The target was the ribosome maturation factor RimM from Gammaproteobacteria, possibly represented by one domain only; RimM assists maturation of the small ribosomal subunit. The binder was a nanobody of 113 residues.

Target sequence: MNEENIDQYVKIGTFGRPYSIHGWLKVHSVTQPPKAIIQYQPWYIQNNKDEWELLQIDNLRFHNNNLLVHIENIDDPEMTKDYVNKVISIPYSQLPQLPKGQFYWADMIGMTVLNKDKINLGIVDHLLETPANDVLVVIGKKRHLIPFLRDHTIKEIDMENKIIHVDWDADF

Starting binder sequence: DVQLQASGGGSVQAGGSLRLSCVASQNLESFNSVGWYRQVPGSQRERVALILLGVPRYAGSVEGRFTISRDNAKNSIYLQMNNLKPEDSAVYYCRAWTDDEYWGQGTQVTVSS

Structure prediction before any mutation:
Amino acid sequence: MNEENIDQYVKIGTFGRPYSIHGWLKVHSVTQPPKAIIQYQPWYIQNNKDEWELLQIDNLRFHNNNLLVHIENIDDPEMTKDYVNKVISIPYSQLPQLPKGQFYWADMIGMTVLNKDKINLGIVDHLLETPANDVLVVIGKKRHLIPFLRDHTIKEIDMENKIIHVDWDADF
Amino acid sequence: DVQLQASGGGSVQAGGSLRLSCVASQNLESFNSVGWYRQVPGSQRERVALILLGVPRYAGSVEGRFTISRDNAKNSIYLQMNNLKPEDSAVYYCRAWTDDEYWGQGTQVTVSS
């Protein structure tokens, strides 16, 4: 992994509205499951100069599926306003090592999707959750909704070359 | 009301080790945030180590040298300090926080060069 990959940042959540008179903030997690965001500490935001800055979080609470966060020395709502709607991220290198065969969804966004005929179907734009299975949304010349079914529609995930090999017709 | 009793400070030569202990008078498990802070006279109190919902975090100056732990059965928070440097000299305070915040009385650590 080169130095550029180590310096890349991955979104794990977003600050929401201020909560309480004591400087707490709601956080909207995008980790799976949502509570896993706790395990990715320390967290980072970009400051007003677009420089990555460590968030000095000193308290966390879960309350009715809401994640509430207190930042050190941010003790009233006026102090929180610079954080509202800011994206919470971590360096890519901080992600836990996954067991073989498991991948982060964030790693798949932007990957090239090739079918068995080596036709480029496009780039992974996002993942769509459905009750039956997760679906890769692939944007190329047309939009492809490819079920994420390992060893069925998804044949191989090549992280080194950033290619997902699928069993999917270009005309679907 | 919860009281925190800090101990384990003392004098040590650079490169030495100390283990700080902090005993809570009540159920330590109920606190989401437990940690150790230090203060040199005339300076602001600074965070050294924190366990936040089970996840330990460290100040950059102590990472790799200090280890925070908690033992809920003994209502205790520990700070293992290895490879101590003169700049680690300070009064060390334990903290426990959920809704209300509690501090220990402090224990002095002095590291001679």

Both chains were numbered sequentially, so binder positions do not follow an antibody numbering scheme. The site centred on a target strand running from Asp58 through Asn59, Leu60 and Arg61 to Phe62, flanked by strand residues Trp24 and His70. Ile38 and Gln39 lay in a nearby helix, and Gln41, Pro42, Gln56, Ile57, Glu72 and Asp75 in loops. The patch therefore combined greasy surface with acidic and polar groups. All structures and outcomes here were computed, not measured, and the predicted effects on binding may be mistaken. The starting binder had no reliably modelled placement on the target. Each mutant was compared with the incumbent, the best design so far.

**Mutant 1: L50A/L52N**

The L50A/L52N mutant gave a predicted loss in affinity, and the starting design remained the incumbent. Both mutations lay in CDR2. Ala50 shortened a greasy side chain, and Asn52 replaced another with a polar amide. Neither the old nor the new residues had a dependable modelled position against the target, so contacts could not explain the result. Loss of hydrophobic surface was a possible contributor, but the two mutations were not separated.

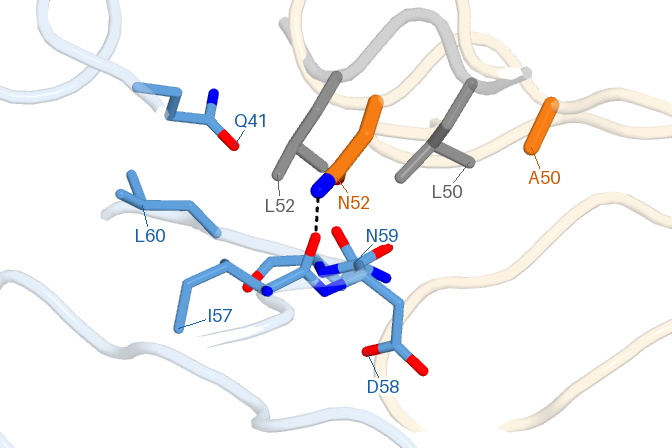
Close-up of L50A/L52N, with the old side chains in gray, the new ones in orange and target residues Gln41, Ile57, Asp58, Asn59 and Leu60 in blue. These views use one predicted model apiece and draw its polar contacts as dashes; the text follows the consensus of the predictions, so the two can differ.

**Mutant 2: N32I**

Predicted affinity after N32I stood below that of the incumbent, which was retained. This CDR1 mutation exchanged a polar amide for a branched, greasy side chain. The binder again lacked a trustworthy placement both before and after the change, so no contact at position 32 could be held responsible. The mutation stood alone, and the predicted loss was its own, but the mechanism stayed open.

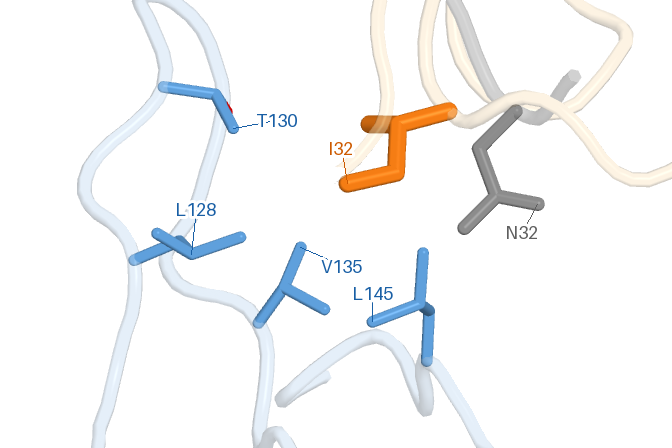
Close-up of N32I, with the old binder laid onto the new pose and target residues Leu128, Thr130, Val135 and Leu145 drawn.

**Mutant 3: W97F/E101K**

After W97F/E101K, the binder was predicted to show a large gain in affinity over the incumbent, and it became the new incumbent. Both mutations were in CDR3, and the interface could now be modelled with confidence. Phe97 packed against target Trp24, Asp58, Asn59 and His70, while its backbone hydrogen-bonded to target Asn59. Lys101 formed a salt bridge with target Asp75. The reversal of charge at position 101 probably suited that acidic residue better than the original Glu, but the gain could not be divided between the two mutations.

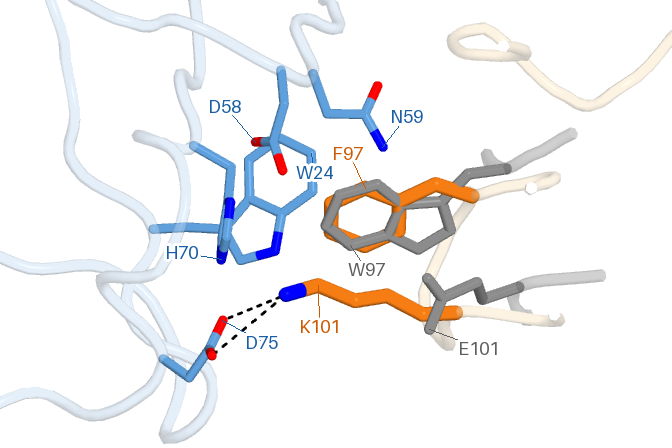
Close-up of W97F/E101K, with target residues Trp24, Asp58, Asn59, His70 and Asp75 drawn.

**Mutant 4: L53Y/T98G**

The L53Y/T98G mutant gave a further predicted gain in affinity and replaced the incumbent. In CDR2, Leu53 had packed on target Ile38 and Leu60; Tyr53 kept both contacts and added target Phe62. In CDR3, Gly98 preserved the backbone hydrogen bond that Thr98 had made to target Asn59. Elsewhere, binder Leu52 now packed on target Gln41, and the Arg95 side chain hydrogen-bonded to the backbone of target Asp58. The larger aromatic ring at position 53 may have helped by covering more greasy surface, although T98G was not tested apart from it.

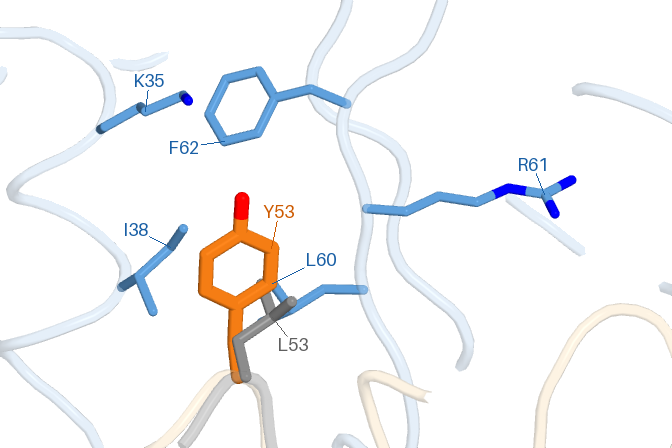
Close-up of L53Y, with target residues Lys35, Ile38, Leu60, Arg61 and Phe62 drawn.

**Mutant 5: S33R/R57Y**

Predicted affinity after S33R/R57Y stood far below that of the incumbent, which was kept. In the incumbent, the CDR1 Ser33 side chain hydrogen-bonded to the backbone of target Asp58 and packed on target Asn59, while CDR2 Arg57 packed on target Gln41 and Pro42. With both residues replaced, the modelled interface was no longer dependable. Arg33 was much bulkier than Ser and may have been too large for that position, but the paired R57Y mutation prevented a firm assignment.

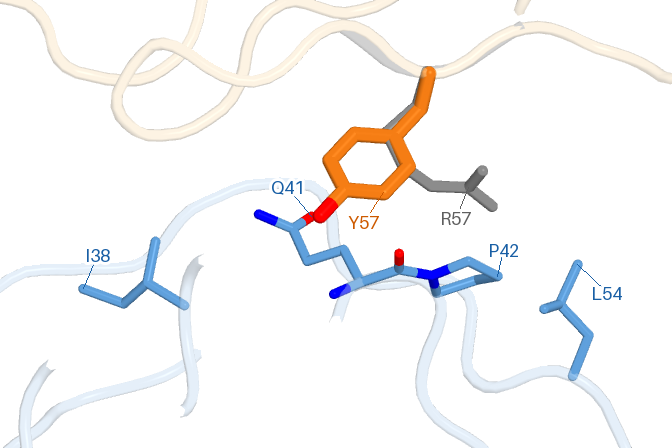
Close-up of R57Y, with the mutant laid onto the earlier design's pose and target residues Ile38, Gln41, Pro42 and Leu54 drawn.

**Mutant 6: S33T/D99N**

After S33T/D99N, the binder was predicted to show a large loss in affinity relative to the incumbent, which stayed in place. Ser33 had held the backbone of target Asp58 and packed on target Asn59; CDR3 Asp99 had formed a salt bridge with target Arg61. Thr33 retained a hydroxyl but added bulk, whereas Asn99 carried no charge. No reliable placement survived. Loss of the charge needed for the Arg61 salt bridge may have contributed, but the mutations could not be ranked.

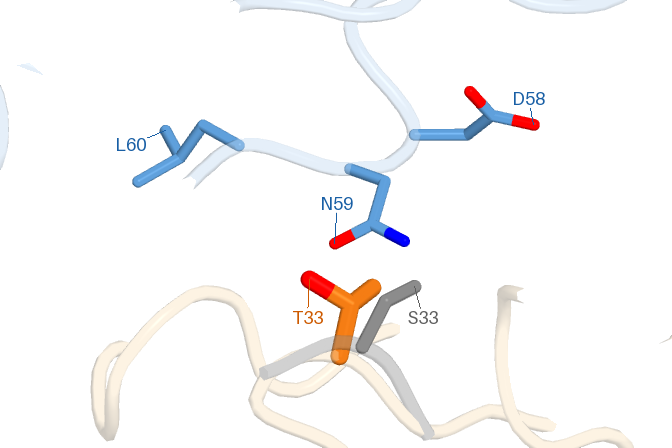
Close-up of S33T, with the mutant laid onto the earlier design's pose and target residues Asp58, Asn59 and Leu60 drawn.

**Mutant 7: S30D/D99E**

The S30D/D99E mutant gave predicted affinity parity, and the incumbent was not replaced. CDR1 position 30 had no lasting target contact as either Ser or Asp. In CDR3, Glu99 kept the negative charge of Asp99 but made only marginal contact with target Arg61. The Tyr53 side chain gained a hydrogen bond to the backbone of target Leu60, while Asn32 lost one to the same residue. Leu52 packing on target Gln41 and the Arg95 hydrogen bond to the Asp58 backbone also disappeared. These exchanges may have offset one another.

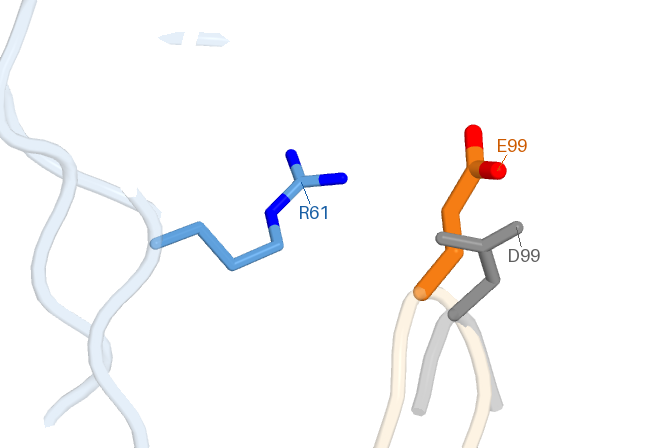
Close-up of D99E, with target residue Arg61 drawn.

**Mutant 8: Y53L/F97R**

Predicted affinity after Y53L/F97R stood far below that of the incumbent, which was retained. Leu53 still packed on target Ile38, Leu60 and Phe62. Arg97 acquired salt bridges with target Asp58 and Asp75 and a hydrogen bond to His70, and kept its backbone hydrogen bond to and packing on Asn59. It nevertheless lost the packing of Phe97 on target Trp24, Asp58 and His70. The added polar contacts probably did not repay the lost aromatic packing, although Y53L may also have contributed.

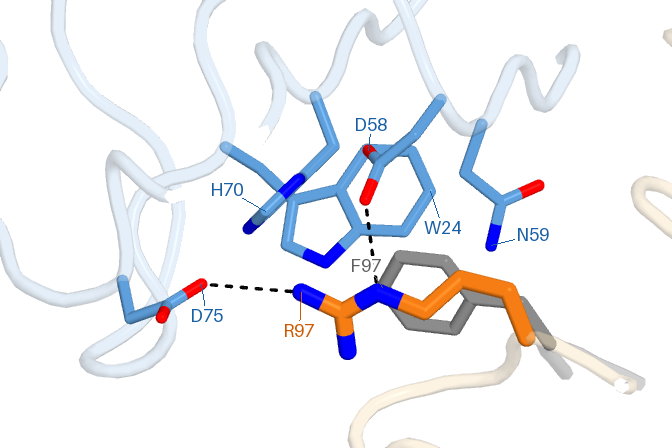
Close-up of F97R, with target residues Trp24, Asp58, Asn59, His70 and Asp75 drawn.

**Mutant 9: L52Y/F97W**

After L52Y/F97W, the binder was predicted to show a large loss in affinity relative to the incumbent, which was kept. Tyr52 retained the packing of Leu52 on target Gln41, Ile57, Asn59 and Leu60, added Asp58, and hydrogen-bonded to Gln41 and the backbone of Ile57. Trp97 preserved the packing of Phe97 but lost its backbone hydrogen bond to target Asn59. Arg95 also lost its salt bridge with target Glu72 and its hydrogen bond to the Asp58 backbone. The contacts were mixed and did not fully explain so large a predicted loss.

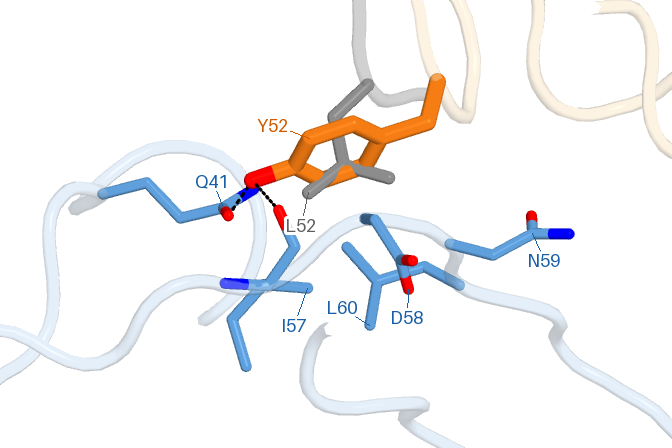
Close-up of L52Y, with target residues Gln41, Ile57, Asp58, Asn59 and Leu60 drawn.

**Mutant 10: S33L/F97S**

The S33L/F97S mutant gave a large predicted loss in affinity, leaving the incumbent unchanged. Leu33 could not reproduce the side-chain hydrogen bond of Ser33 to the backbone of target Asp58. Ser97 was too small to replace the packing of Phe97 on target Trp24, Asp58, Asn59 and His70. The modelled placement became unreliable. Removal of the aromatic ring was a plausible cause, but its effect could not be separated from that of S33L.

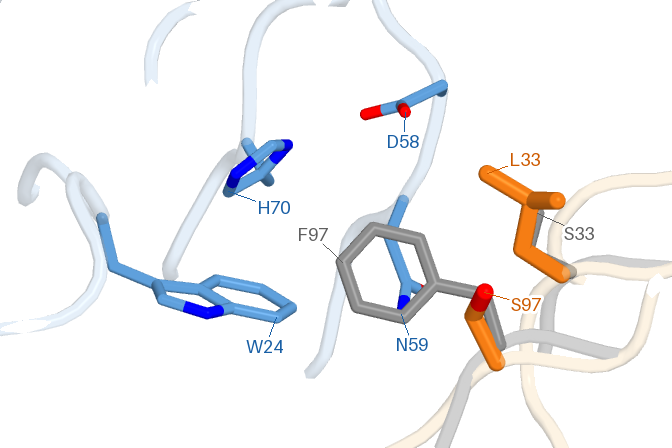
Close-up of S33L/F97S, with the mutant laid onto the earlier design's pose and target residues Trp24, Asp58, Asn59 and His70 drawn.

**Mutant 11: R57I/R95K**

Predicted affinity after R57I/R95K stood level with that of the incumbent, which was retained. Ile57 kept the packing of Arg57 on target Gln41 but not on Pro42. Lys95 maintained salt bridges with target Asp58 and Glu72, while losing the packing and backbone-directed hydrogen bond of Arg95 at Asp58. Val55 gained packing on target Ile38; Arg47 lost its hydrogen bond to Gln56, and Leu52 its packing on Gln41. Retention of positive charge at position 95 probably helped preserve the predicted affinity.

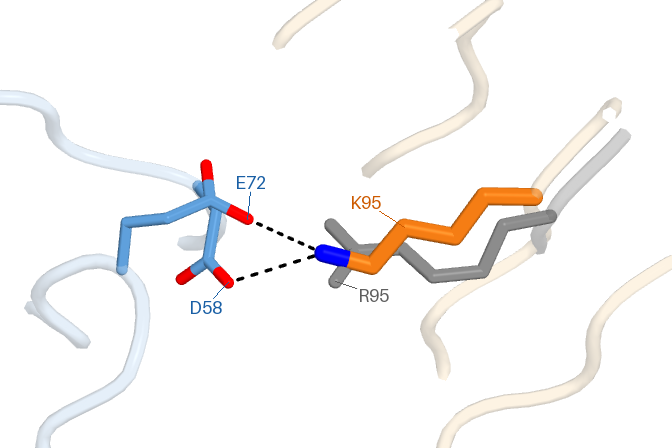
Close-up of R95K, with target residues Asp58 and Glu72 drawn.

**Mutant 12: Y53M/R95Y**

After Y53M/R95Y, the binder was predicted to show a loss in affinity relative to the incumbent, which remained. Met53 packed on target Ile38, Leu60 and Phe62, as Tyr53 had, and also on Arg61. Tyr95 kept only a faint contact with target Asp58. Val55 gained packing on target Ile38, but Leu52 lost packing on Asn59 and Leu60. Neutral Tyr95 could not replace the salt bridges of Arg95 with target Asp58 and Glu72, a likely contributor to the predicted loss.

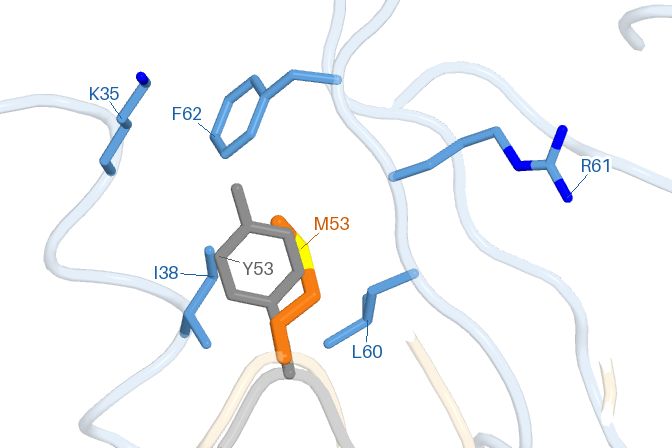
Close-up of Y53M, with target residues Lys35, Ile38, Leu60, Arg61 and Phe62 drawn.

**Mutant 13: R57L/K101S**

The R57L/K101S mutant gave predicted affinity parity, and the incumbent was not replaced. Leu57 packed on target Gln41 but no longer on Pro42. Ser101 lost the salt bridge of Lys101 with target Asp75. Arg95 also lost its contacts with Asp58 other than the salt bridge, and its salt bridge with Glu72. Tyr53 gained packing on target Arg61, and Val55 on Ile38. These greasy contacts may have compensated for the lost polar ones, but the pair left the separate effects hidden.

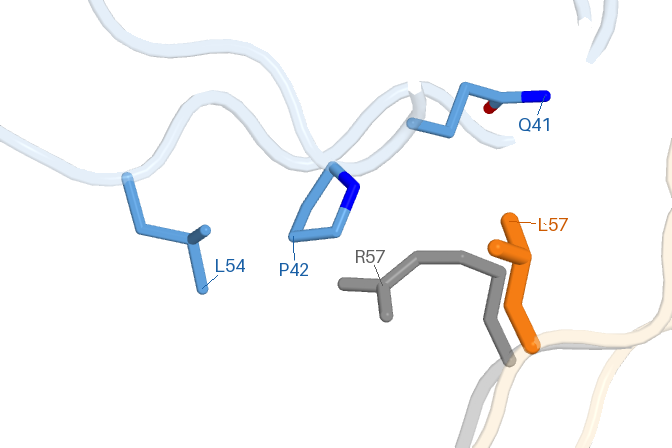
Close-up of R57L, with target residues Gln41, Pro42 and Leu54 drawn.

**Mutant 14: S33Q/R57L**

Predicted affinity after S33Q/R57L stood far below that of the incumbent, which was kept. The new side chains replaced Ser33, which had contacted target Asp58 and Asn59, and Arg57, which had packed on target Gln41 and Pro42. No trustworthy placement remained. Since R57L had been tolerated alongside K101S, the bulkier Gln33 was the likelier source of the predicted loss, though the combination did not prove it.

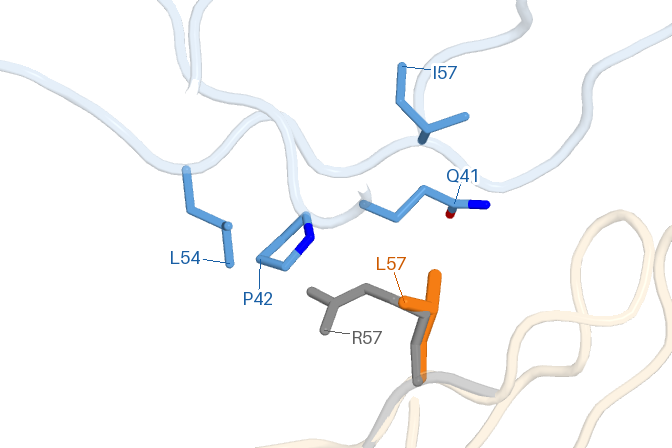
Close-up of R57L, with the mutant laid onto the earlier design's pose and target residues Gln41, Pro42, Leu54 and Ile57 drawn.

**Mutant 15: R57T**

After R57T, the binder was predicted to show a gain in affinity over the incumbent, and it became the new incumbent. Thr57 kept packing on target Gln41 but gave up Pro42. The Tyr53 side chain gained a hydrogen bond to the backbone of target Leu60 but lost packing on Phe62, while Val55 gained packing on Ile38. Asn32 and Arg95 lost hydrogen bonds to the backbones of Leu60 and Asp58, respectively. The predicted gain belonged to this single mutation, but the mixed contacts did not clearly explain it.

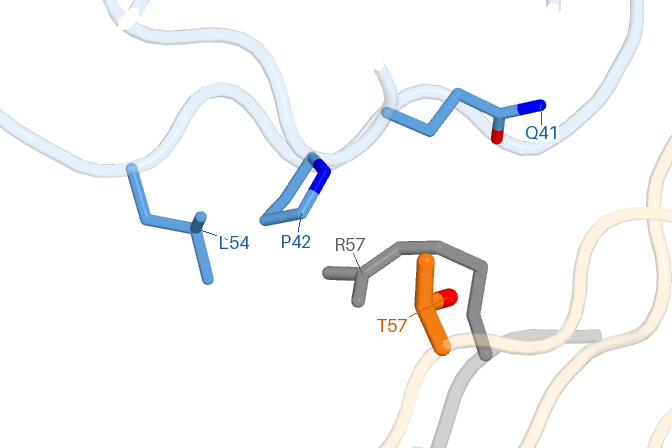
Close-up of R57T, with target residues Gln41, Pro42 and Leu54 drawn.

**Mutant 16: S33N/Y53W**

The S33N/Y53W mutant gave a large predicted loss in affinity, and the incumbent was retained. The Asn33 side chain hydrogen-bonded to target Asn59 and the backbone of Leu60, but no longer to that of Asp58. Trp53 kept the contacts of Tyr53 with target Ile38 and Leu60 and added packing on Lys35 and Phe62. Meanwhile, framework Tyr37 lost its contacts with target Glu72, and Arg47 its hydrogen bond to the Ile57 backbone. The extra bulk may have disturbed these framework contacts, but neither mutation was isolated.

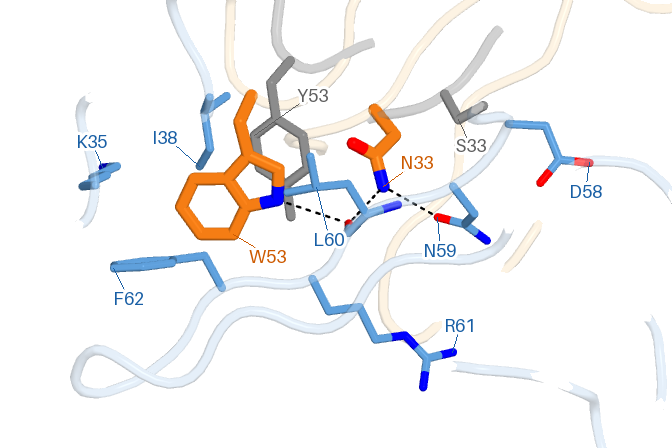
Close-up of S33N/Y53W, with target residues Lys35, Ile38, Asp58, Asn59, Leu60, Arg61 and Phe62 drawn.

**Mutant 17: R95K**

Predicted affinity after R95K stood level with that of the incumbent, which was kept. Lys95 retained the salt bridges of Arg95 with target Asp58 and Glu72 but not its packing on Asp58. Ser33 also lost packing on target Asn59, and Gly98 its backbone hydrogen bond to Arg61. Tested alone, the mutation suggested that positive charge mattered more at position 95 than the exact side chain.

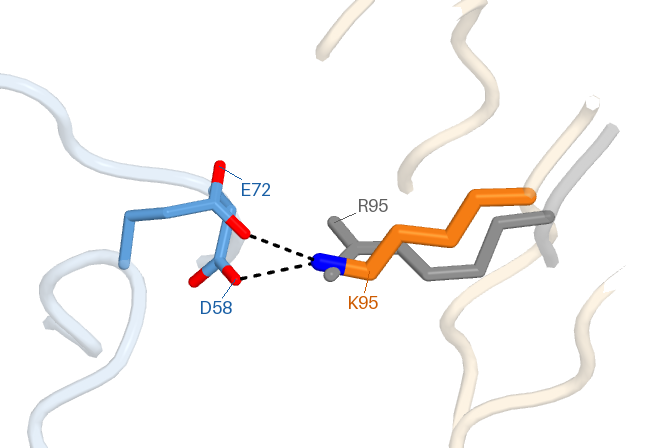
Close-up of R95K, with target residues Asp58 and Glu72 drawn.

**Mutant 18: L52Y**

After L52Y, the binder was predicted to show a large loss in affinity relative to the incumbent, which was retained. Leu52 had packed on target Gln41, Ile57, Asp58, Asn59 and Leu60, with a backbone hydrogen bond to Gln41. No dependable placement was modelled with Tyr52. The larger, more polar side chain probably fitted this greasy contact poorly; here the predicted loss belonged to L52Y alone.

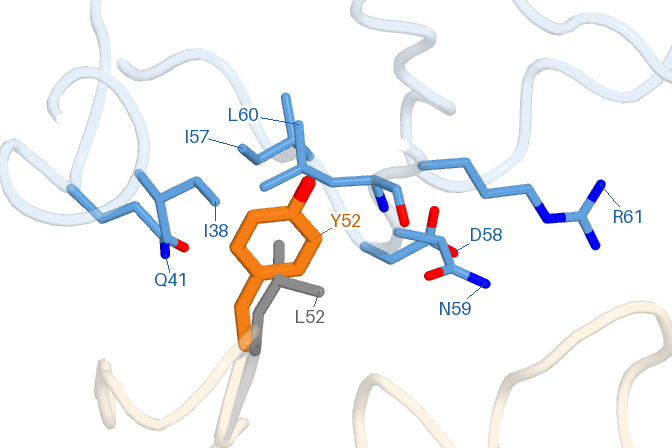
Close-up of L52Y, with the mutant laid onto the earlier design's pose and target residues Ile38, Gln41, Ile57, Asp58, Asn59, Leu60 and Arg61 drawn.

**Overall best design**

The best design overall was the R57T mutant, which also carried W97F/E101K and L53Y/T98G. Its predicted affinity was far above that of the starting binder.

Final binder sequence: DVQLQASGGGSVQAGGSLRLSCVASQNLESFNSVGWYRQVPGSQRERVALILYGVPTYAGSVEGRFTISRDNAKNSIYLQMNNLKPEDSAVYYCRAFGDDKYWGQGTQVTVSS

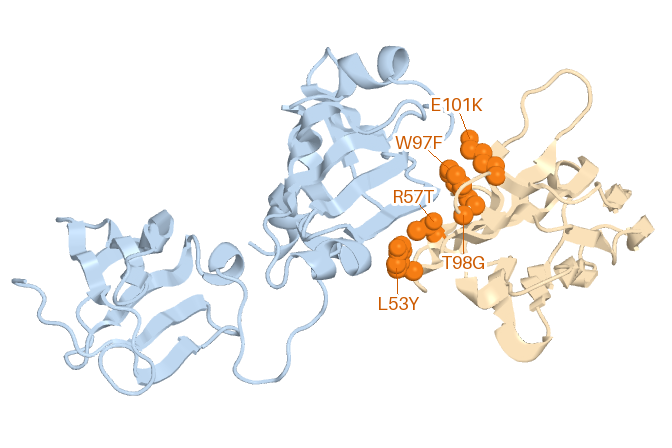
The whole final complex, with the target in pale blue, the binder in pale orange and the side chains that differ from the start as orange spheres.

**What this target favored in a binder**

The predictions favored a compact, greasy CDR2 contact against the target strand and helix, joined to a CDR3 that combined an aromatic ring with charge. Leu52 was the clearest requirement: L52Y alone was predicted to be severely damaging. Tyr53 suited target Ile38 and Leu60, but its replacements were tested only in pairs. At position 57, small, uncharged Thr was favored over Arg.

Ser33 appeared best left small. Every replacement was larger and accompanied a large predicted loss, although always with a second mutation. Phe97 was similarly favored for packing around target Asn59 and His70; Arg, Trp and Ser fared badly there, again only in pairs, and the Trp result was clouded by L52Y.

Position 95 called for a positive charge facing target Asp58 and Glu72, with Arg and Lys predicted to be equivalent. An acidic residue at position 99 matched target Arg61, though a close salt bridge did not seem essential. Lys101 complemented target Asp75, but its loss was tolerated alongside R57L. The predictions thus advised against bulk at position 33, Tyr at position 52 and trading the aromatic packing of Phe97 for new polar contacts.